The target is a DUF1795 domain-containing protein from Pseudomonadota.

Target sequence: MKIAIPSDKGMSFYWWPKLPSVSGWHQDKDSSFHYSVNALAPDNSTFSNAETVIYAKAIYKPRDPEVKSIEMLIARDKKEFLTSVPSVKTQEVKPLITADGKQFKSFTFFPNGPGSWERVTYGEEGEFFLIFTISSRSKSGYDAAEGTYEKLISLYKE

Starting binder sequence: SQLIRLITFMINEFLKEVIKYIKENPQLSKEQLLKKIKKMLKLLIKAIIEAIKEYKKDPLFDDDDQ

Nothing here was measured: every structure and outcome is a computational prediction.

The first design, F9V, was computed to be unfavorable relative to the starting binder. Phe9, in the binder's first helix, had rested against the target's Ile3, Tyr14, Trp16 and Phe33, a largely aromatic patch. With valine there, the binder could not be placed reliably. A short, branched side chain probably could not cover the surface that the ring had covered, and the starting binder remained the parent.

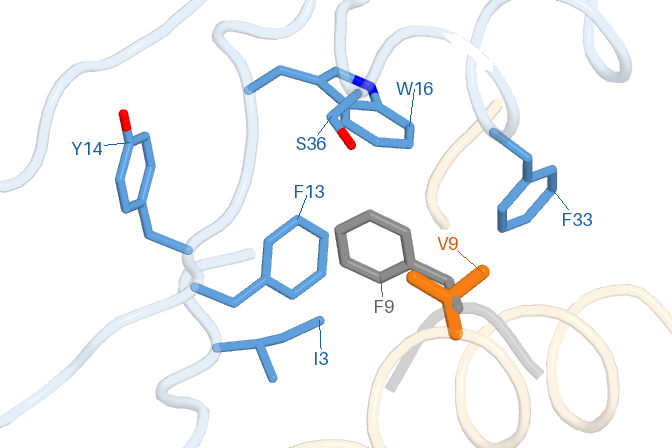
F9V near the target's Ile3, Tyr14, Trp16 and Phe33, with the old side chain in gray, the new one in orange and target residues in blue. In every panel, a dashed line is a polar contact in that particular model; only those that persist from model to model count as bonds in the text.

L60R was computed to be strongly unfavorable. Leu60, in the loop following the binder's second helix, had lain against the target's Met1, Trp16 and Phe33, and the arginine design had no dependable binding mode. Bringing a charge into such nonpolar surroundings likely cost hydration without offering a partner in return. Leucine stayed.

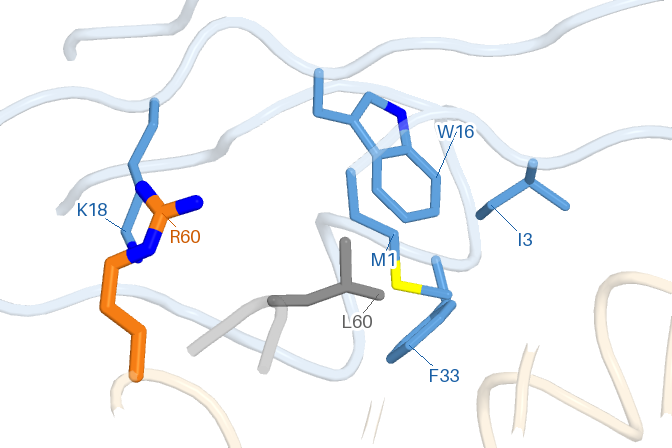
L60R, laid onto the earlier design's pose, with the target's Met1, Ile3, Trp16, Lys18 and Phe33.

For R5M, the computed effect was favorable. Arg5, in the binder's first helix, had formed a salt bridge with the target's Asp30 and leaned on Phe33. Methionine gave up the salt bridge but touched both residues. An exposed ion pair is often worth little because water competes for both charges, and a flexible, nonpolar chain may have suited the Phe33 ring better. This design became the parent.

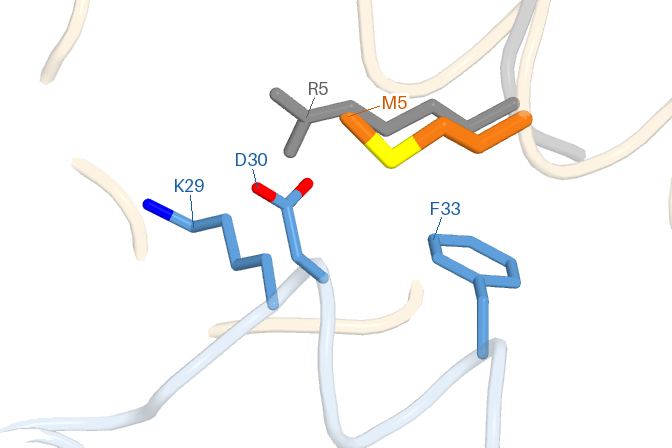
R5M beside the target's Lys29, Asp30 and Phe33.

The combination F9Y/M40I/A47L/A51Y was computed to be highly unfavorable and was dropped. It added a hydroxyl to the binder's ring at position 9 and altered the second helix, where Met40 had met the target's Pro6 and Ser7, Ala47 had grazed Ala4 and Met11, and Ala51 had grazed Met1. No trustworthy complex emerged. Larger residues may have been crowded at the alanine sites, but no single swap could be blamed.

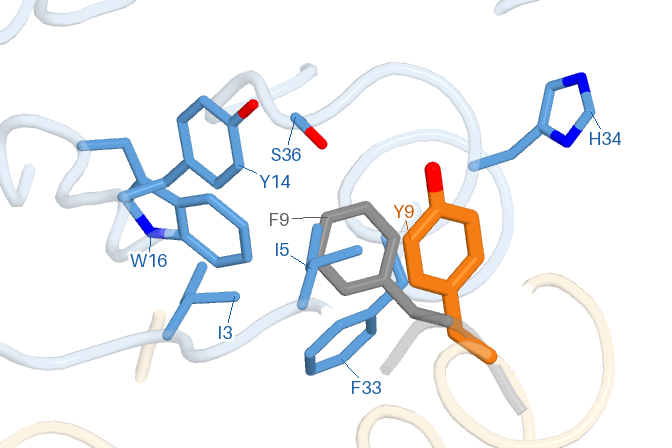
The F9Y swap, with target residues including Ile3, Tyr14, Trp16 and Phe33.

M5R/T8K/Y21F/L60W also came out as strongly unfavorable in the computation. It undid the helpful methionine at binder position 5, put lysine at Thr8, which had no consistent target contact, and removed the hydroxyl from Tyr21, next to the target's Asp8. It also placed a bulky indole where Leu60 had fitted against the target's Met1, Ile3, Trp16 and Phe33. The binder's position became uncertain, leaving the causes unresolved, and the parent was kept.

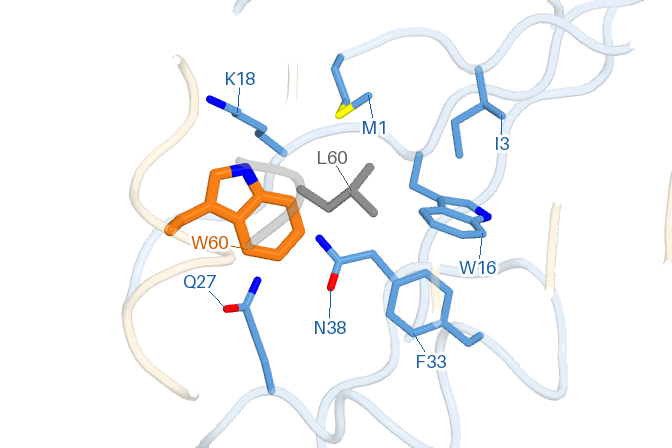
The L60W swap, laid onto the earlier design's pose, with target residues including Met1, Ile3, Trp16 and Phe33.

With F9Y/L43I/L44V/A51G, the computed change was again very unfavorable. The binder's Leu43 and Leu44 had both touched the target's Pro6, and Ala51 had only brushed Met1. The new design could not be docked with confidence and was set aside. Beta-branched residues and glycine favor helices less than leucine and alanine do, so the second helix may have suffered. Tyr9 had now appeared in two poor designs, though never alone.

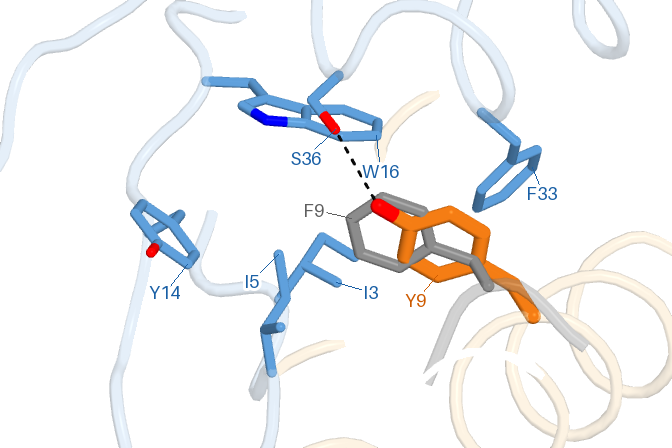
The F9Y swap among the target's Ile3, Ile5, Tyr14, Trp16, Phe33 and Ser36.

P59E was computed to be unfavorable. Pro59, in the binder's loop, had only skimmed the target's Lys18, and glutamate only skimmed Met1. Elsewhere, the binder's Asp62 reached Lys18, but Phe9 lost the target's Phe33, while Tyr55 and Asp58 lost their contacts with Met1. Proline restricts the backbone, so it may have helped by holding its neighbors in place. It was retained.

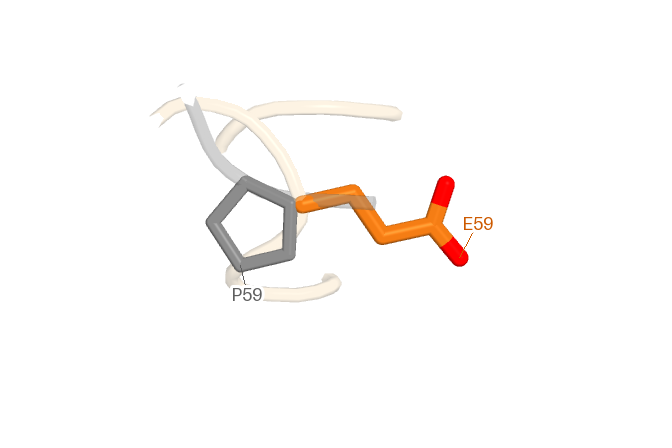
P59E, with no target residue close enough to be drawn.

The computation rated F61W unfavorable as well. The binder's loop residue Phe61 had sat against the target's Gln27, Lys29, Ser32 and Phe33. Tryptophan left Lys29, reached Asn38, and hydrogen-bonded to Gln27 and Asn38. However, the binder's Tyr55 and Asp58 came away from Met1, and Asp62 lost its backbone hydrogen bond to Gln27. The larger ring seemingly won its new bonds by displacing the loop, and Phe61 stayed.

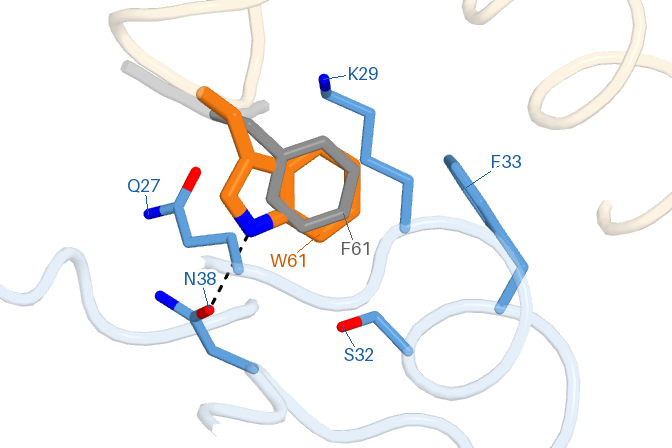
F61W with the target's Gln27, Lys29, Ser32, Phe33 and Asn38.

Q2F/M5K/A51V/L60W was computed to be markedly unfavorable and went no further. In the parent, Gln2 had touched the target's Lys29, Met5 had covered Asp30 and Phe33, Ala51 had lain just within reach of Met1, and Leu60 had filled the nonpolar site by Trp16. The variant gave no credible arrangement to compare. Renewed charge at position 5 or extra bulk at 60 were plausible causes, but these swaps were not separated.

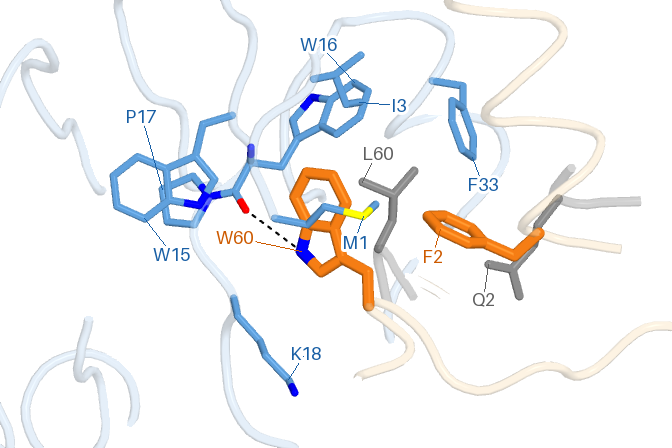
The L60W and Q2F swaps, with target residues including Met1, Ile3, Trp16 and Phe33.

An unfavorable effect was computed for L44F. In the binder's second helix, phenylalanine touched the target's Pro6 just as leucine had. The binder's loop gained contact with Asn38 and a salt bridge to Lys18, while at the start of the first helix Gln2 lost Lys29 and Met5 lost Asp30. The bigger ring may have shifted the binder slightly without finding new surface for itself. The parent was unchanged.

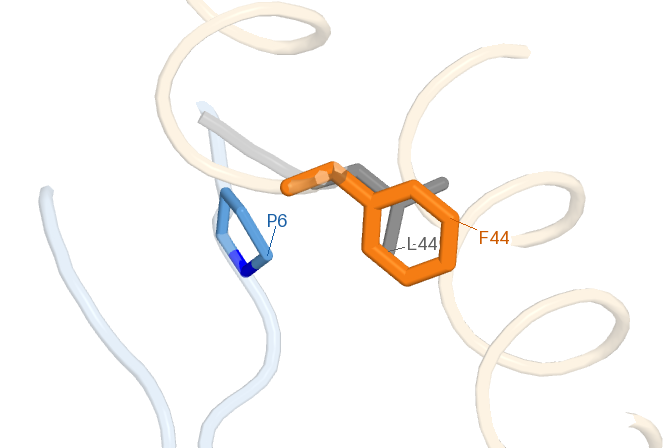
L44F next to the target's Pro6.

E17A, too, was computed to be unfavorable. Glu17, in the binder's first helix, had touched the target's Ser7 while lying near the like-charged Asp8. Alanine kept the Ser7 contact and removed the repulsion, and the binder's Phe9 and Phe61 picked up Ile5 and Asn38. Yet Gln2, Met5 and Leu6 lost the target's Lys29, Asp30 and Met1, respectively. The local contacts did not explain the result, though the start of the helix may have loosened. Glutamate was kept.

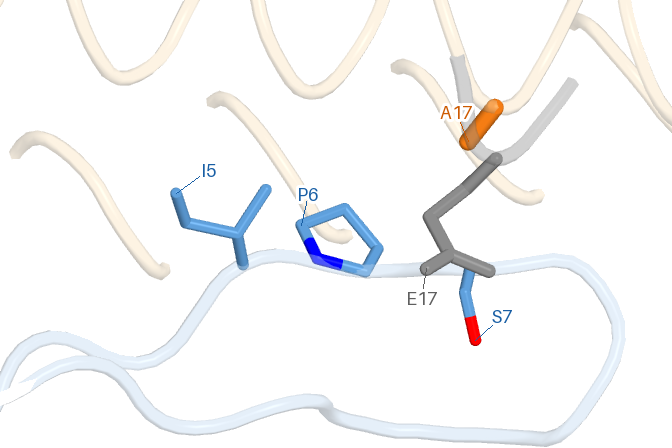
E17A near the target's Ile5, Pro6 and Ser7.

For M5I/F9L/E17H/E24N, all in the binder's first helix, the computed outcome was strongly unfavorable. The design removed the acidic Glu17 and Glu24 from the vicinity of the target's Asp8, put a branched residue beside Phe33, and took the aromatic ring out of position 9. No reliable complex was predicted, and the design was discarded. Losing the ring was a reasonable suspect given F9V, but the other swaps could have contributed.

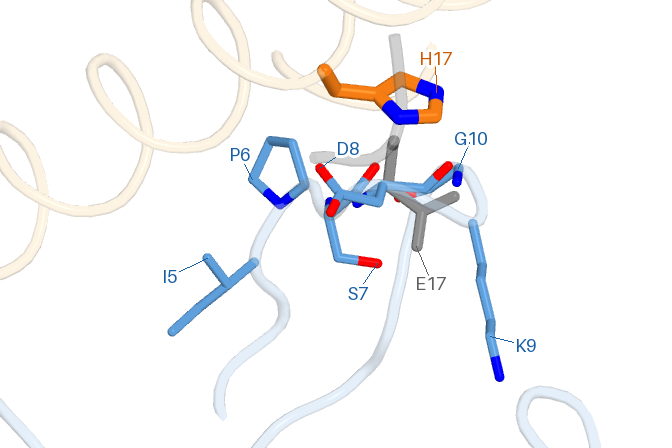
The E17H swap, with target residues including Pro6, Ser7 and Asp8.

L44K proved very unfavorable in the computation. The binder's Leu44 had offered a nonpolar surface to the ring of the target's Pro6, and with lysine the binder had no well-defined placement. Proline's ring cannot compensate a charge. Together with L44F, this suggested a site that preferred a nonpolar residue of moderate size, and leucine remained.

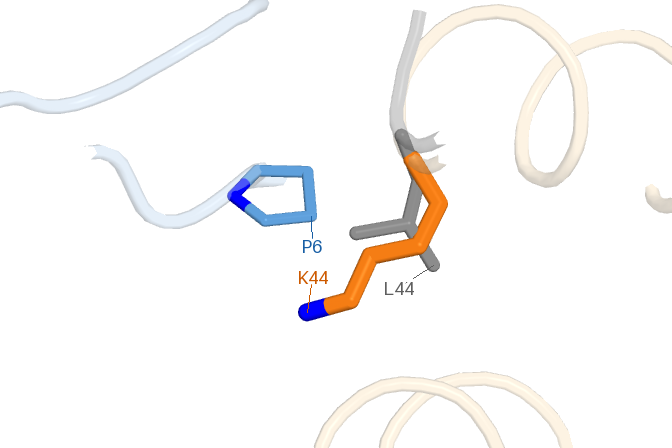
L44K beside the target's Pro6.

F9W was computed to be favorable. Tryptophan preserved the binder's contacts with the target's Ile3, Tyr14, Trp16 and Phe33, extended to Ile5 and Ser36, and hydrogen-bonded to Ser36 and the Phe33 backbone. The binder's Glu13 no longer rested against Tyr14, and the salt bridge to Lys18 passed from Asp58 to Asp62. The indole probably filled the patch more completely while its NH found polar partners, consistent with the poor showing of valine. This design became the parent.

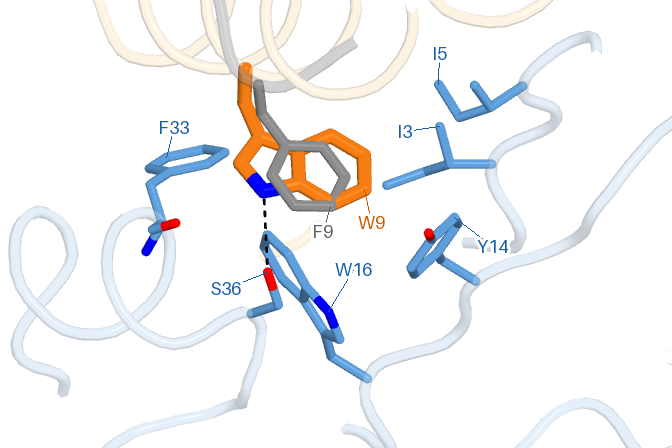
F9W with the target's Ile3, Ile5, Tyr14, Trp16, Phe33 and Ser36.

The computed effect of L6I was roughly neutral. Leu6, in the binder's first helix, had touched the target's Met1, Ile3 and Phe33, whereas isoleucine reached only Phe33. Other contacts were traded: the binder's Asp58 regained Lys18 and Phe61 met Trp16, while Gln2 lost Lys29 and hydrogen bonds to the target's Tyr14 and Ser21 disappeared. Either isomer apparently served here, and the swap was not adopted at this point.

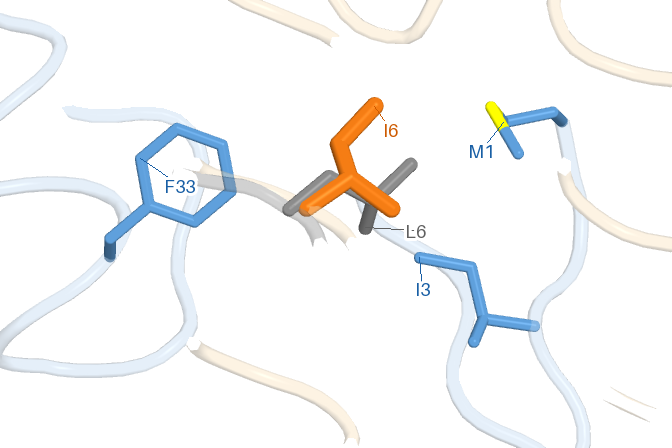
L6I near the target's Met1, Ile3 and Phe33.

F61H was computed to be severely unfavorable. Of the target residues that the binder's Phe61 had touched, histidine kept only Gln27, leaving Lys29, Ser32 and Phe33. In the same loop, Asp58 gained a salt bridge to Lys18 but lost its hydrogen bond to Met1, and Asp62 lost its bonds to the target's Ser21. With both a larger ring and a smaller, more polar one faring worse, phenylalanine seemed well matched to the site and was kept.

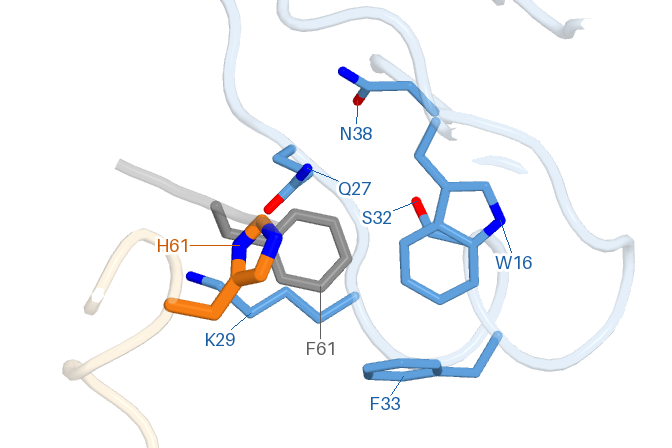
F61H with target residues including Gln27, Lys29, Ser32 and Phe33.

Q2T/L6I/T8I/Y21L, confined to the binder's first helix, was computed to be favorable and became the parent. Thr2 hydrogen-bonded to the target's Lys29, which glutamine had merely touched, and also reached Phe33. Ile6 met Met1 and Phe33, Ile8 had no lasting target contact, and Leu21 took over tyrosine's place against Asp8. Around the target's Asp8, the binder's Lys36 exchanged a backbone hydrogen bond for a salt bridge, and Glu17 and Glu24 were no longer close. The binder's Asp58 and Leu60 also engaged Lys18. Better charge pairing may have helped, but no one swap could be credited, and L6I alone had been neutral.

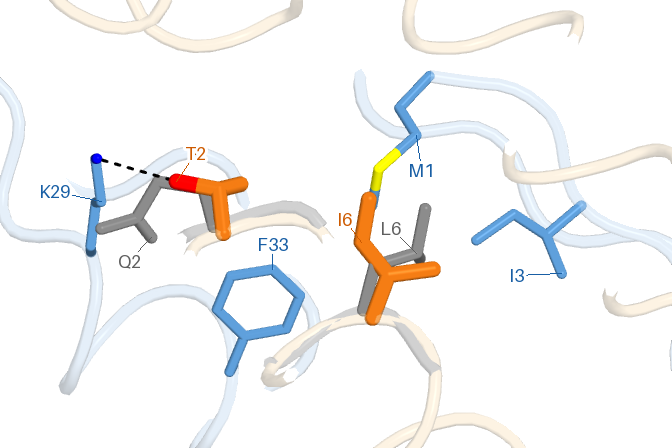
The L6I and Q2T swaps with the target's Met1, Ile3, Lys29 and Phe33.

For L60K, the computed result was strongly unfavorable. In this parent, Leu60 had contacted the target's Met1, Trp16, Lys18 and Asn38, with a backbone hydrogen bond to Gln27. Lysine retained only Met1. Although the binder's Ala47 gained Ala4, Thr2 left Phe33, and Glu13 and Pro59 lost hydrogen bonds to Tyr14 and Lys18. As with arginine, a positive charge seemed ill suited to a largely nonpolar site beside the target's Lys18. The swap was rejected.

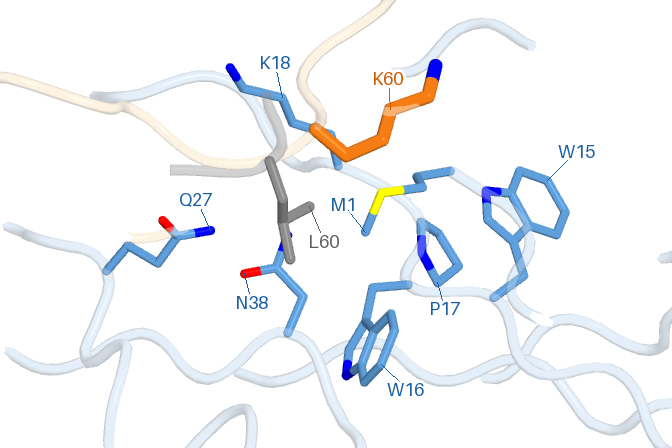
L60K with target residues including Met1, Trp16, Lys18, Gln27 and Asn38.

L43E was computed to be essentially neutral. In the binder's second helix, glutamate touched the target's Pro6 as leucine had. Its methylene groups may have supplied that contact while the carboxylate stayed in water, suggesting a more exposed site than neighboring position 44. With nothing gained, the parent was kept.

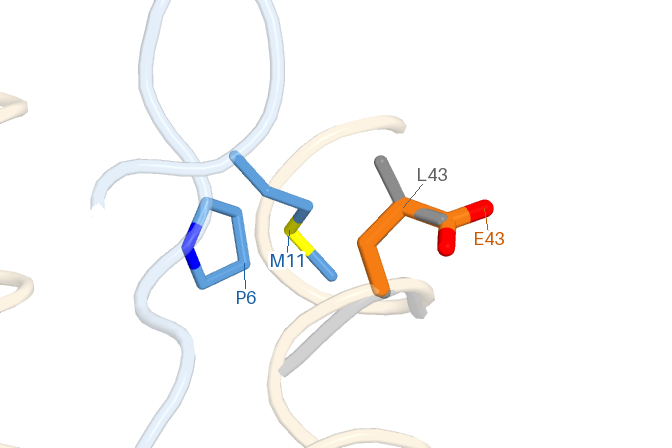
L43E near the target's Pro6 and Met11.

The best design overall therefore carried Q2T/R5M/L6I/T8I/F9W/Y21L. It was computed to be far more favorable than the starting binder, and its interface was predicted with confidence.

Final binder sequence: STLIMIIIWMINEFLKEVIKLIKENPQLSKEQLLKKIKKMLKLLIKAIIEAIKEYKKDPLFDDDDQ

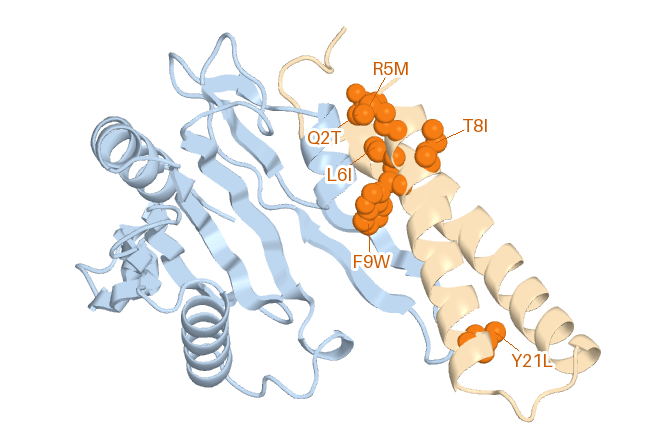
The whole final complex, with the target in pale blue, the binder in pale orange and the side chains that differ from the start as orange spheres.

The predictions favored a binder that covered the target's nonpolar surface around Met1, Ile3, Ile5, Tyr14, Trp16 and Phe33. On the binder's first helix, that meant a large aromatic residue at position 9, best of all tryptophan with its hydrogen bond to the target's Ser36. It was supported by methionine rather than arginine at 5 and by leucine or isoleucine at 6. In the binder's loop, the predictions favored proline at 59, leucine at 60 and phenylalanine at 61. Against the target's Pro6 they preferred leucine at binder position 44, while 43 tolerated glutamate.

Polar partners completed the modelled interface, although their individual worth was not established. The binder's Thr2, Asp63 and Asp64 met the target's Lys29, Glu13 met Tyr14, Lys36 met Asp8, and Asp58 met Lys18. The predictions argued against a small side chain at binder position 9, positive charge at 44 or 60, a bulky ring at 44, tryptophan or histidine at 61, and trimming Glu17 to alanine. A new hydrogen bond or a relieved repulsion was no assurance of better predicted binding when contacts elsewhere were lost.